# Side-chain requirements of a nanobody against tRNA 2-thiouridine synthesizing protein A

A binder at this site had to cover exposed hydrophobic side chains while accommodating the acidic and basic groups among them. The surface, formed by helices and loops, belonged to tRNA 2-thiouridine synthesizing protein A from Actinomycetes, and the binder was a nanobody. All structures and changes in binding came from computation, not experiment.

Target sequence: MERLPDGAHLLRGGDLGCARLLVLLRQEAKQLPEGAVVHLETSDPIAPIDLPAWCRITGHGYLGPVEDEGVPRYGVRLSPVAKATDPQFPWRVVG

Starting nanobody: QVQLVESGGGLVQAGGSLRLSCAASGSTSSIISEGWYRQAPGKERELVAAISNFGGNTYYADSVKGRFTISRDNAKNTVYLQMNSLKPEDTAVYYCAAKLFDTLETYWGQGTQVTVSS

Modelled complex:
Amino acid sequence: MERLPDGAHLLRGGDLGCARLLVLLRQEAKQLPEGAVVHLETSDPIAPIDLPAWCRITGHGYLGPVEDEGVPRYGVRLSPVAKATDPQFPWRVVG
Amino acid sequence: QVQLVESGGGLVQAGGSLRLSCAASGSTSSIISEGWYRQAPGKERELVAAISNFGGNTYYADSVKGRFTISRDNAKNTVYLQMNSLKPEDTAVYYCAAKLFDTLETYWGQGTQVTVSS
């Protein structure tokens, strides 16, 4: 995961849709400090609808659209008290 | 598993209006968001409008802002797309789509044709 000058972390989704990008984020976030800010880069047009839903369901913070380089980016703040999710299904809370 | 059934498509003159409906059945309580996509011949499918089941947030493509309105009737498990001031470039097959909590896949309806004539 790429580190940005402002201290945020960039996850480039490439061709991944929002759901698969969140599966990748779950794995990559294991290496991040508590409270890390991640910029999710994706061309998936549903991201501004599905990412806030994911944050509401899990307890992560949605920061909205952030500055990008031609492919939209969306900010999330990872919460140490967020609910755990299924490794394969990001909106499915476990427990 | 959900089934999505679109209706309300048809032929309309430019400047006219249509209302599309997308009735959902099955595991509808698992839906996190629903949207309308369209695909014109020779073009990629594009998201036109979407609505979240969490807080009612909406999205509109720039090409339809101010002309199209998405809304949801939770009692009927139905999402509507009110299309006003239609233009020939709105001609497409319109697809309803849903994203669920427990799948990576998007569920699609079979589509409804909208044709806007000059």
């Amino acid at each position: 995961m790429e580190r940005l000058p402002d201290g945020a972390h960039l996850l480039r989704g490439g061709d991944l849709g929002c759901a698969r990008l969140l599966v990748l984020l779950r794995q990559e976030a294991k290496q991040l400090p508590e409270g890390a800010v991640v910029h999710l880069e994706t061309s998936d047009p549903i991201a501004p609808i599905d990412l806030p839903a994911w944050c509401r369901i899990t307890g992560h913070g949605y920061l909205g659209p952030v500055e990008d380089e031609g492919v939209p980016r969306y900010g999330v703040r990872l919460s140490p008290v967020a609910k755990a999710t299924d490794p394969q299904f990001p909106w499915r809370v476990v427990g | 598993q959900v089934q999505l059934v679109e209706s309300g498509g048809g032929l309309v003159q430019a400047g006219g209006s249509l209302r599309l409906s997308c009735a959902a059945s099955g595991s509808t309580s698992s839906i996190i968001s629903e949207g309308w996509y369209r695909q014109a011949p020779g073009k990629e499918r594009e998201l036109v409008a979407a609505i979240s089941n969490f807080g009612g947030n909406t999205y509109y493509a720039d090409s339809v802002k101010g002309r199209f309105t998405i809304s949801r009737d939770n009692a009927k498990n139905t999402v509507y797309l009110q299309m006003n001031s239609l233009k020939p470039e709105d001609t497409a097959v319109y697809y309803c789509a849903a994203k669920l909590f427990d799948t990576l896949e998007t569920y699609w309806g079979q589509g409804t044709q909208v044709t806007v004539s000059s």

Residues were numbered sequentially along each chain, without an antibody numbering scheme. Each round mutated the working design, meaning the best so far, and was compared with it.

In the starting model, the binder's CDR1 placed Ile32 against target Trp91 and hydrogen-bonded to target Asp50 through Ser33. Framework Leu47 covered target Pro45 and Ile46, while CDR2 and CDR3 supplied further hydrophobic contacts.

## Round 1: F54D, D102E and L104F

The predicted affinity of this triple variant appeared lower than that of the starting design. Binder Phe54 had rested on target Ala53, Arg56 and Ile57, Leu104 had lain against target Ala19 and Arg20, and Asp102 had only grazed the target. The variant could not be placed reliably. A carboxylate at 54 may have suited its partly nonpolar surroundings poorly, but no mutation was isolated, and none was kept.

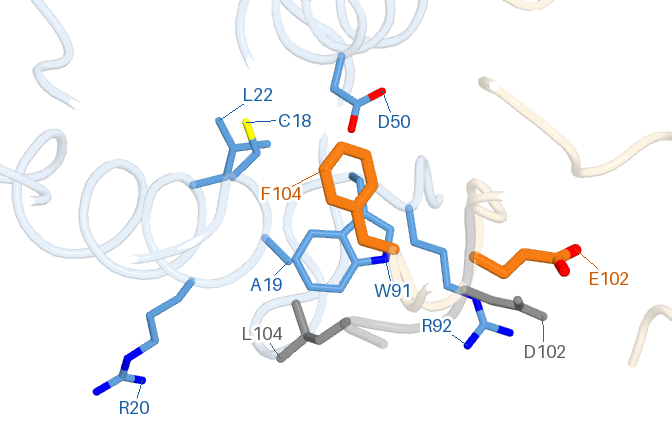
L104F and D102E near target Ala19, Arg20 and Arg92, with old side chains in gray, new ones in orange and target residues in blue. Here and below, any dashes link polar atoms that lie close in one sampled model; a bond that most other predictions lack is treated as absent in the text.

## Round 2: I32F

Judged against the working design, I32F conferred greatly diminished predicted binding. The binder's Ile32 had packed against target Trp91, whereas phenylalanine yielded no dependable complex. The larger, rigid ring may not have fitted there.

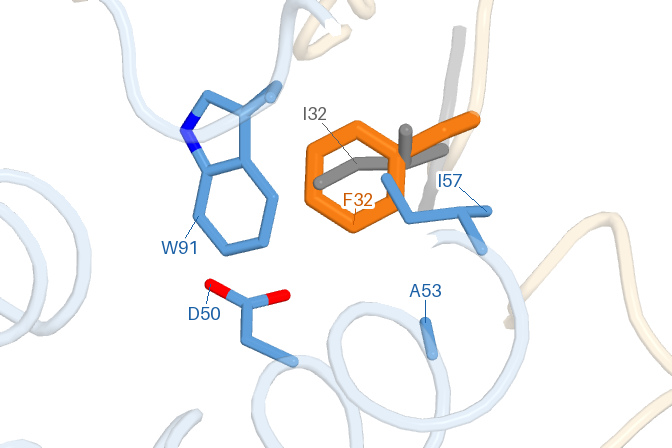
I32F beside target Asp50, Ala53, Ile57 and Trp91.

## Round 3: F54Y, F101D and L104W

Computed binding by this variant surpassed that of the working design. Binder Tyr54 retained target Ala53 and Ile57 but not Arg56. In CDR3, Asp101 stayed against target Trp91 while giving up the phenylalanine's contact with Ile57. Trp104 extended beyond target Ala19 and Arg20 to Val23 and Phe89, and hydrogen-bonded to the Gln88 backbone. The gain could not be assigned to any one mutation, and all three were carried forward.

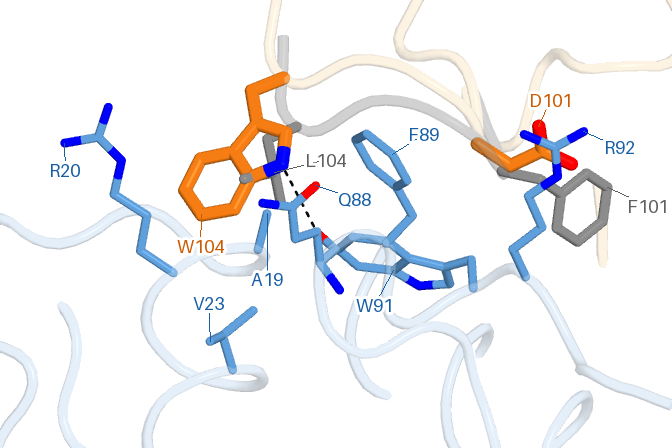
L104W and F101D with target Ala19, Arg20, Val23, Gln88, Phe89, Trp91 and Arg92.

## Round 4: Y54L

The modeled complex suggested that Y54L loosened binding relative to the working design. Binder Leu54 kept target Ala53 and formed a backbone hydrogen bond with Arg56, but lost Ile57. The shorter side chain probably covered this helical face less well, and tyrosine was retained.

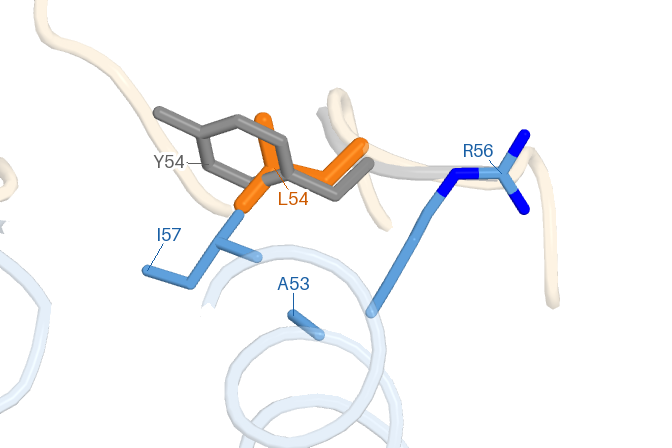
Y54L near target Ala53, Arg56 and Ile57.

## Round 5: T106R

The T106R variant seemingly had higher predicted affinity than the working design. Thr106, in the binder's CDR3, had made no persistent contact. Arginine reached target Ile46 and formed a salt bridge with Asp50, an arrangement suited to a long aliphatic stem ending in a positive charge. Binder Ala50, Tyr54 and Lys99 also gained contacts with target Ile46, Arg56 and Trp91, respectively. T106R was adopted.

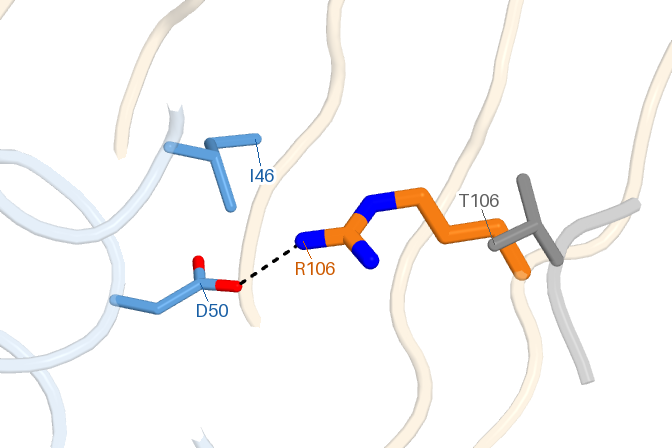
T106R with target Ile46 and Asp50.

## Round 6: D101F

Compared with the working design, restoring phenylalanine through D101F diminished predicted binding. Both binder residues lay against target Trp91 and Arg92, so the contacts did not explain the difference. Aspartate, which was kept, may have complemented the arginine's charge, although no salt bridge was seen.

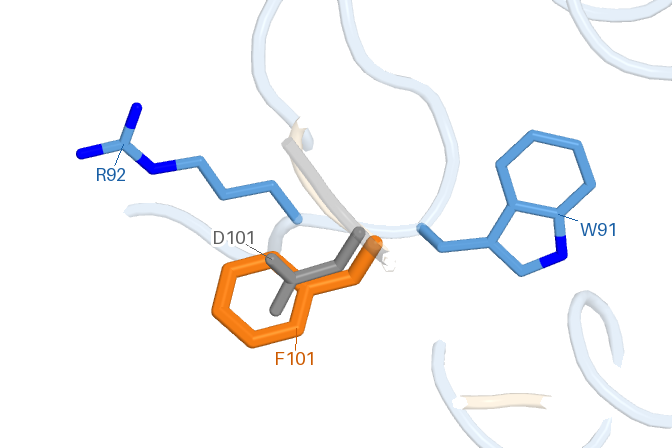
D101F beside target Trp91 and Arg92.

## Round 7: A50F

Predicted binding by the A50F variant trailed far behind that of the working design. Ala50, in the binder's CDR2, had sat against target Ile46, and the variant had no trustworthy binding geometry. Where a methyl group already reached the target, a phenyl ring probably lacked room.

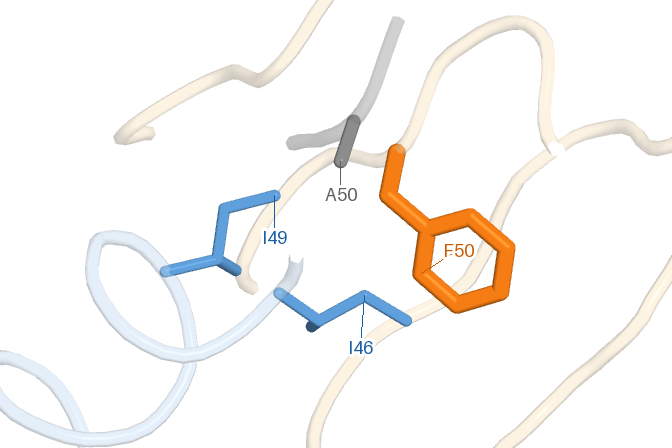
A50F near target Ile46 and Ile49.

## Round 8: N57I

Modeling indicated that N57I weakened binding relative to the working design. The binder's Asn57 had only brushed target Ile49 and Pro52, and isoleucine packed against both. Binder Tyr59 gained target Pro48, but binder Ala50 lost target Ile46. The added hydrophobic contact may have shifted CDR2 unfavorably, and asparagine stayed.

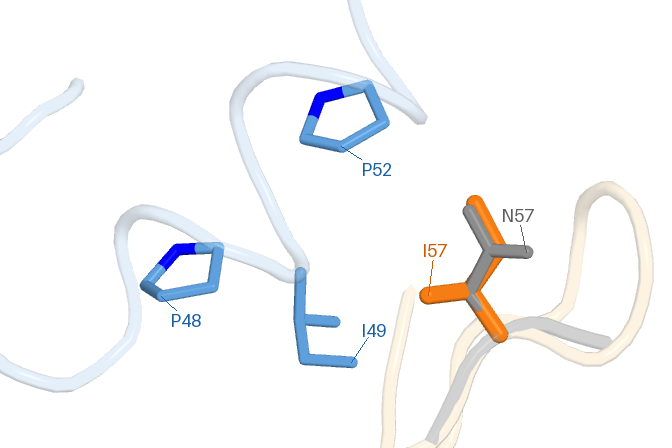
N57I with target Pro48, Ile49 and Pro52.

## Round 9: I32A

The computed affinity of the I32A variant appeared far below that of the working design. No reliable complex emerged once the binder side chain touching target Trp91 was cut to a methyl group. Together with the phenylalanine result, this suggested a space that needed filling but could not take a ring.

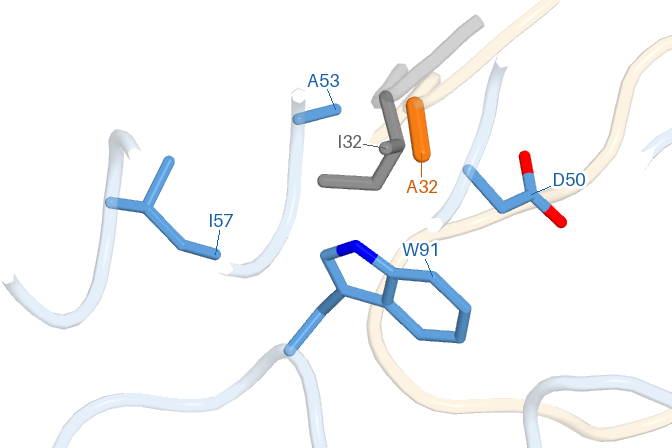
I32A beside target Asp50, Ala53, Ile57 and Trp91.

## Round 10: Y54F

Set against the working design, Y54F reduced predicted binding. Without the hydroxyl, the binder's ring kept target Ile57 but lost Ala53 and Arg56. Phenylalanine had reached all of these in the starting design, so the hydroxyl may have helped position the ring in this later background. Tyr54 remained.

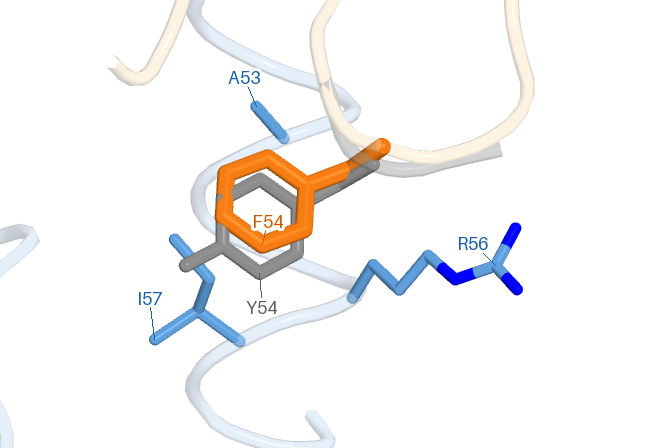
Y54F near target Ala53, Arg56 and Ile57.

## Round 11: I32E

Modeled binding by the I32E variant fell far short of the working design's. The variant's position on the target was uncertain. Glutamate replaced the binder's hydrocarbon contact with target Trp91 by a negative charge near target Asp50, so both desolvation and repulsion were plausible costs.

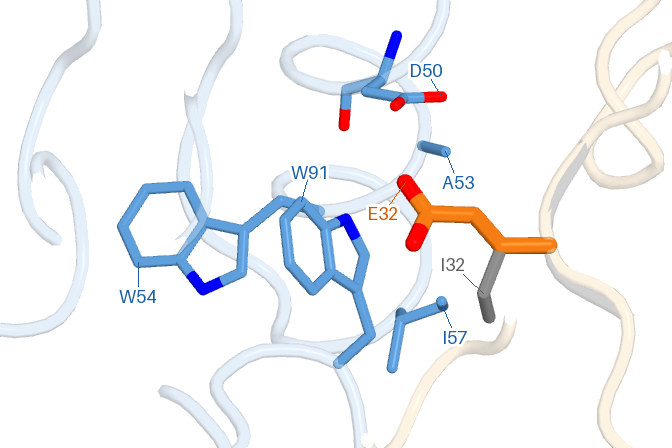
I32E laid onto the earlier design's pose, with target Asp50, Ala53, Trp54, Ile57 and Trp91.

## Round 12: I32M, T58I and W104L

The model suggested that these mutations together loosened binding relative to the working design. Binder Met32 reached target Ala53 and Ile57 as well as Trp91, while Ile58, like threonine, scarcely met target Ile49. Leu104 kept target Ala19 and Arg20 but lost Phe89 and the Gln88 hydrogen bond. Binder Glu105 gained a salt bridge with target Arg20, and binder Ala50 left target Ile46. The effects could not be separated within this round, and the combination was discarded.

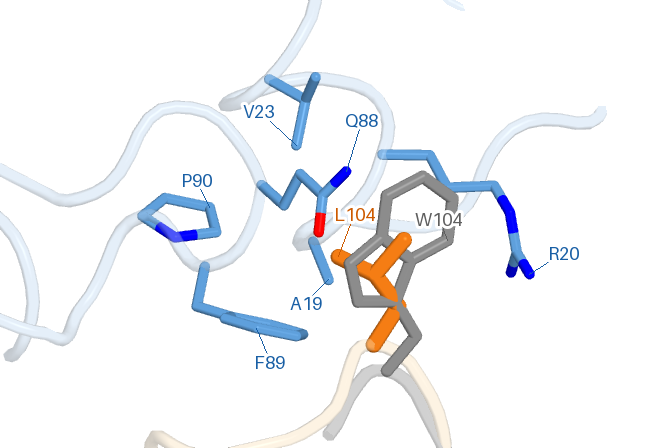
W104L with target Ala19, Arg20, Val23, Gln88, Phe89 and Pro90.

## Round 13: R106M

The R106M variant's predicted affinity seemed lower than the working design's. Methionine, long but uncharged, held neither target Ile46 nor Asp50. Binder Lys99 took over the salt bridge to Asp50 but left target Trp91, and binder Ala50 lost target Ile46. Arginine was kept, its charge apparently anchoring the side chain and freeing the lysine to lie against the indole.

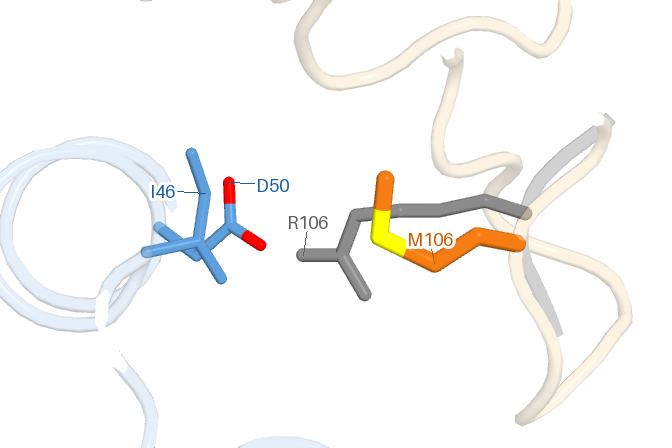
R106M near target Ile46 and Asp50.

## Round 14: K99Y

Relative to the working design, K99Y sharply diminished predicted binding. The binder's Lys99 had packed on target Trp91, and the tyrosine variant could not be positioned with confidence. A flexible cation probably suited this spot, near an indole and acidic target residues, better than a bulky neutral ring.

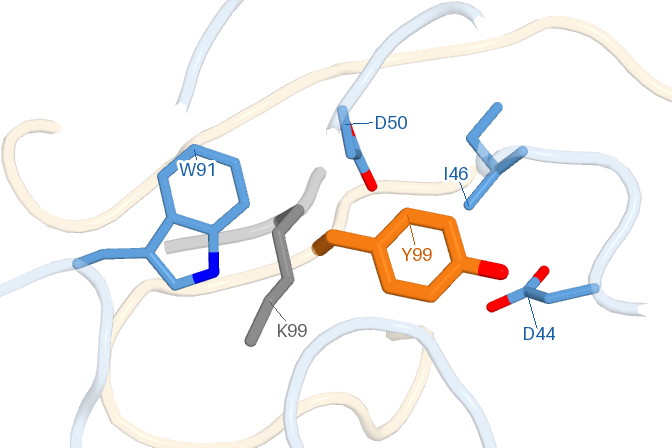
K99Y among target Asp44, Ile46, Asp50 and Trp91.

## Round 15: W104L

Computed binding by the W104L variant exceeded that of the working design. As in round 12, binder Leu104 kept target Ala19 and Arg20 while giving up Phe89 and the Gln88 hydrogen bond, and binder Ala50 lost target Ile46. Binder Glu105 again formed a salt bridge with target Arg20, which the smaller neighbor may have permitted.

This return to the starting residue was adopted. It showed that tryptophan's wider contacts were no advantage in this background, and implicated I32M, T58I or both in the round 12 loss.

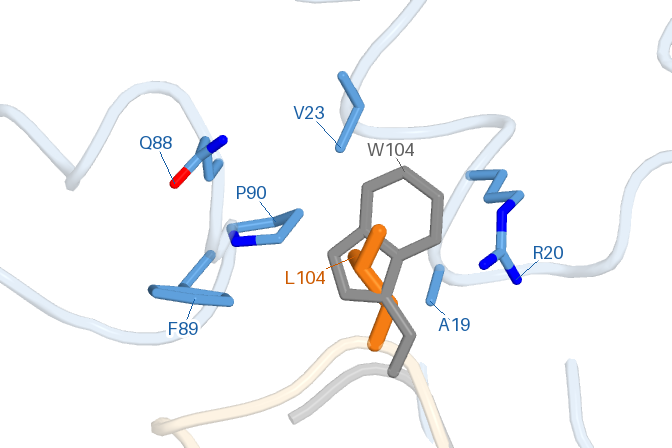
W104L alone, near target Ala19, Arg20, Val23, Gln88, Phe89 and Pro90.

## Round 16: S33D, G55N and Y59L

The modeled complex pointed to much looser binding for this variant than for the working design. Binder Ser33 had hydrogen-bonded to target Asp50, whereas Asp33 set a like charge beside it. Asn55 remained marginal to target Arg56, Leu59 touched target Pro48 as well as Ile49, and binder Ala50 regained target Ile46. Carboxylate repulsion was the likeliest cause, though it was not isolated. None of the mutations was kept.

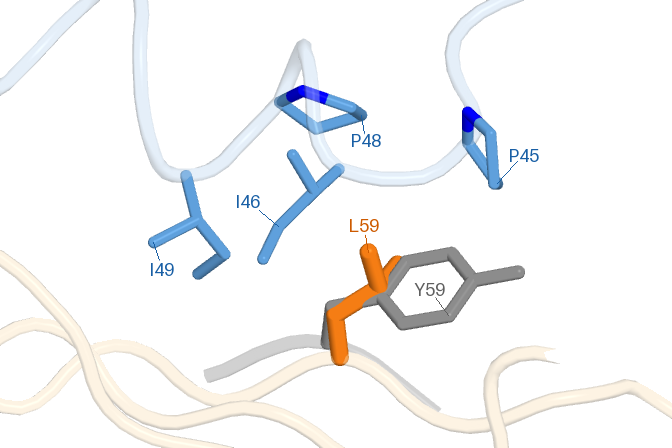
Y59L with target Pro45, Ile46, Pro48 and Ile49.

## Round 17: I32M

Predicted affinity appeared much lower for the I32M variant than for the working design. Binder Met32 kept target Trp91 and added Ile57, so lost contacts did not explain the result. Isoleucine's compact, branched shape may have fitted better than a flexible chain. The result also made I32M a likely contributor to the round 12 loss.

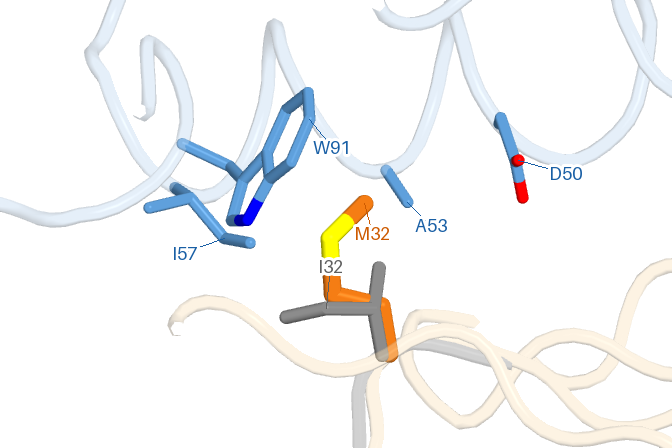
I32M beside target Asp50, Ala53, Ile57 and Trp91.

## Round 18: G56P

Judged against the working design, G56P conferred essentially no change in predicted binding. Neither glycine nor proline at this position in the binder's CDR2 made lasting contact with the target. The loop apparently tolerated the constraint without benefiting, and glycine was retained.

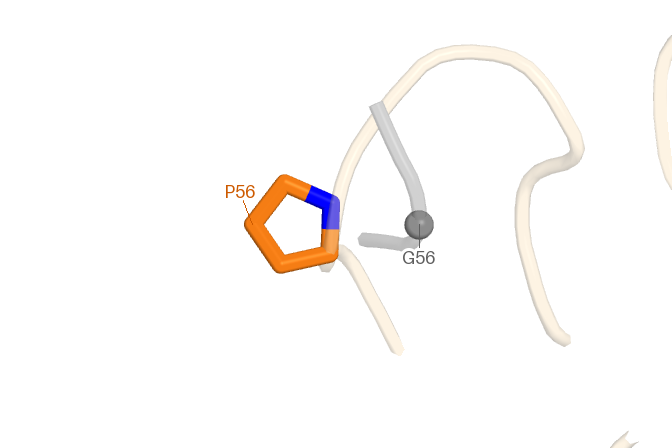
G56P, with no target residue close enough to be drawn.

## The final design and what the target favored

The best design overall came from round 15 and differed from the start by F54Y, F101D and T106R. It was predicted to bind far better than the starting nanobody, and its interface was modeled with confidence.

Final nanobody: QVQLVESGGGLVQAGGSLRLSCAASGSTSSIISEGWYRQAPGKERELVAAISNYGGNTYYADSVKGRFTISRDNAKNTVYLQMNSLKPEDTAVYYCAAKLDDTLERYWGQGTQVTVSS

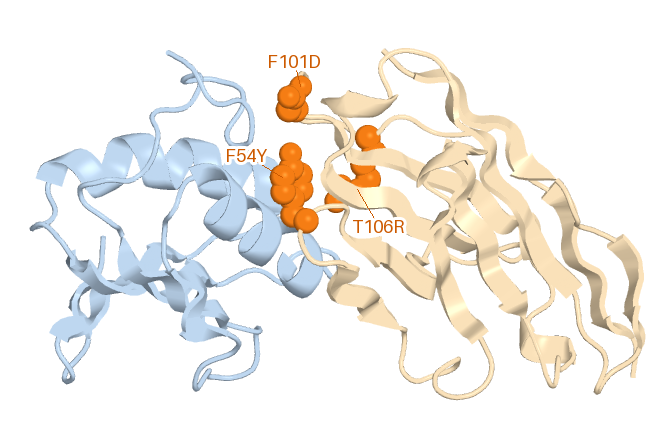
The whole final complex, with the target in pale blue, the binder in pale orange and side chains that differ from the start as orange spheres.

The predictions favored surrounding target Trp91 with binder Ile32, Lys99 and Asp101, the last also lying against target Arg92. Position 32 called for a medium, branched hydrophobic side chain, since smaller, aromatic, acidic and unbranched replacements all fared far worse. Position 99 preferred a flexible cation to tyrosine, and 101 preferred a small acid to phenylalanine.

Target Asp50 was best served by a neutral hydrogen-bonding partner, binder Ser33, and a long cation, binder Arg106, which also covered target Ile46. Binder Tyr54 outperformed leucine and phenylalanine on target Ala53, Arg56 and Ile57. At target Ala19 and Arg20, the models favored the modest bulk of binder Leu104, with Glu105 forming a salt bridge to the arginine. Binder Leu47 and Tyr59 covered target Pro45, Ile46 and Ile49, though neither was tested alone.

The predictions argued against rings at binder positions 32, 50 and 99 and, less directly, against acidic side chains close to target Asp50. They also argued against adding hydrophobic contact for its own sake, since Met32, Ile57 and Trp104 in the binder each touched more of the target than the residue finally preferred.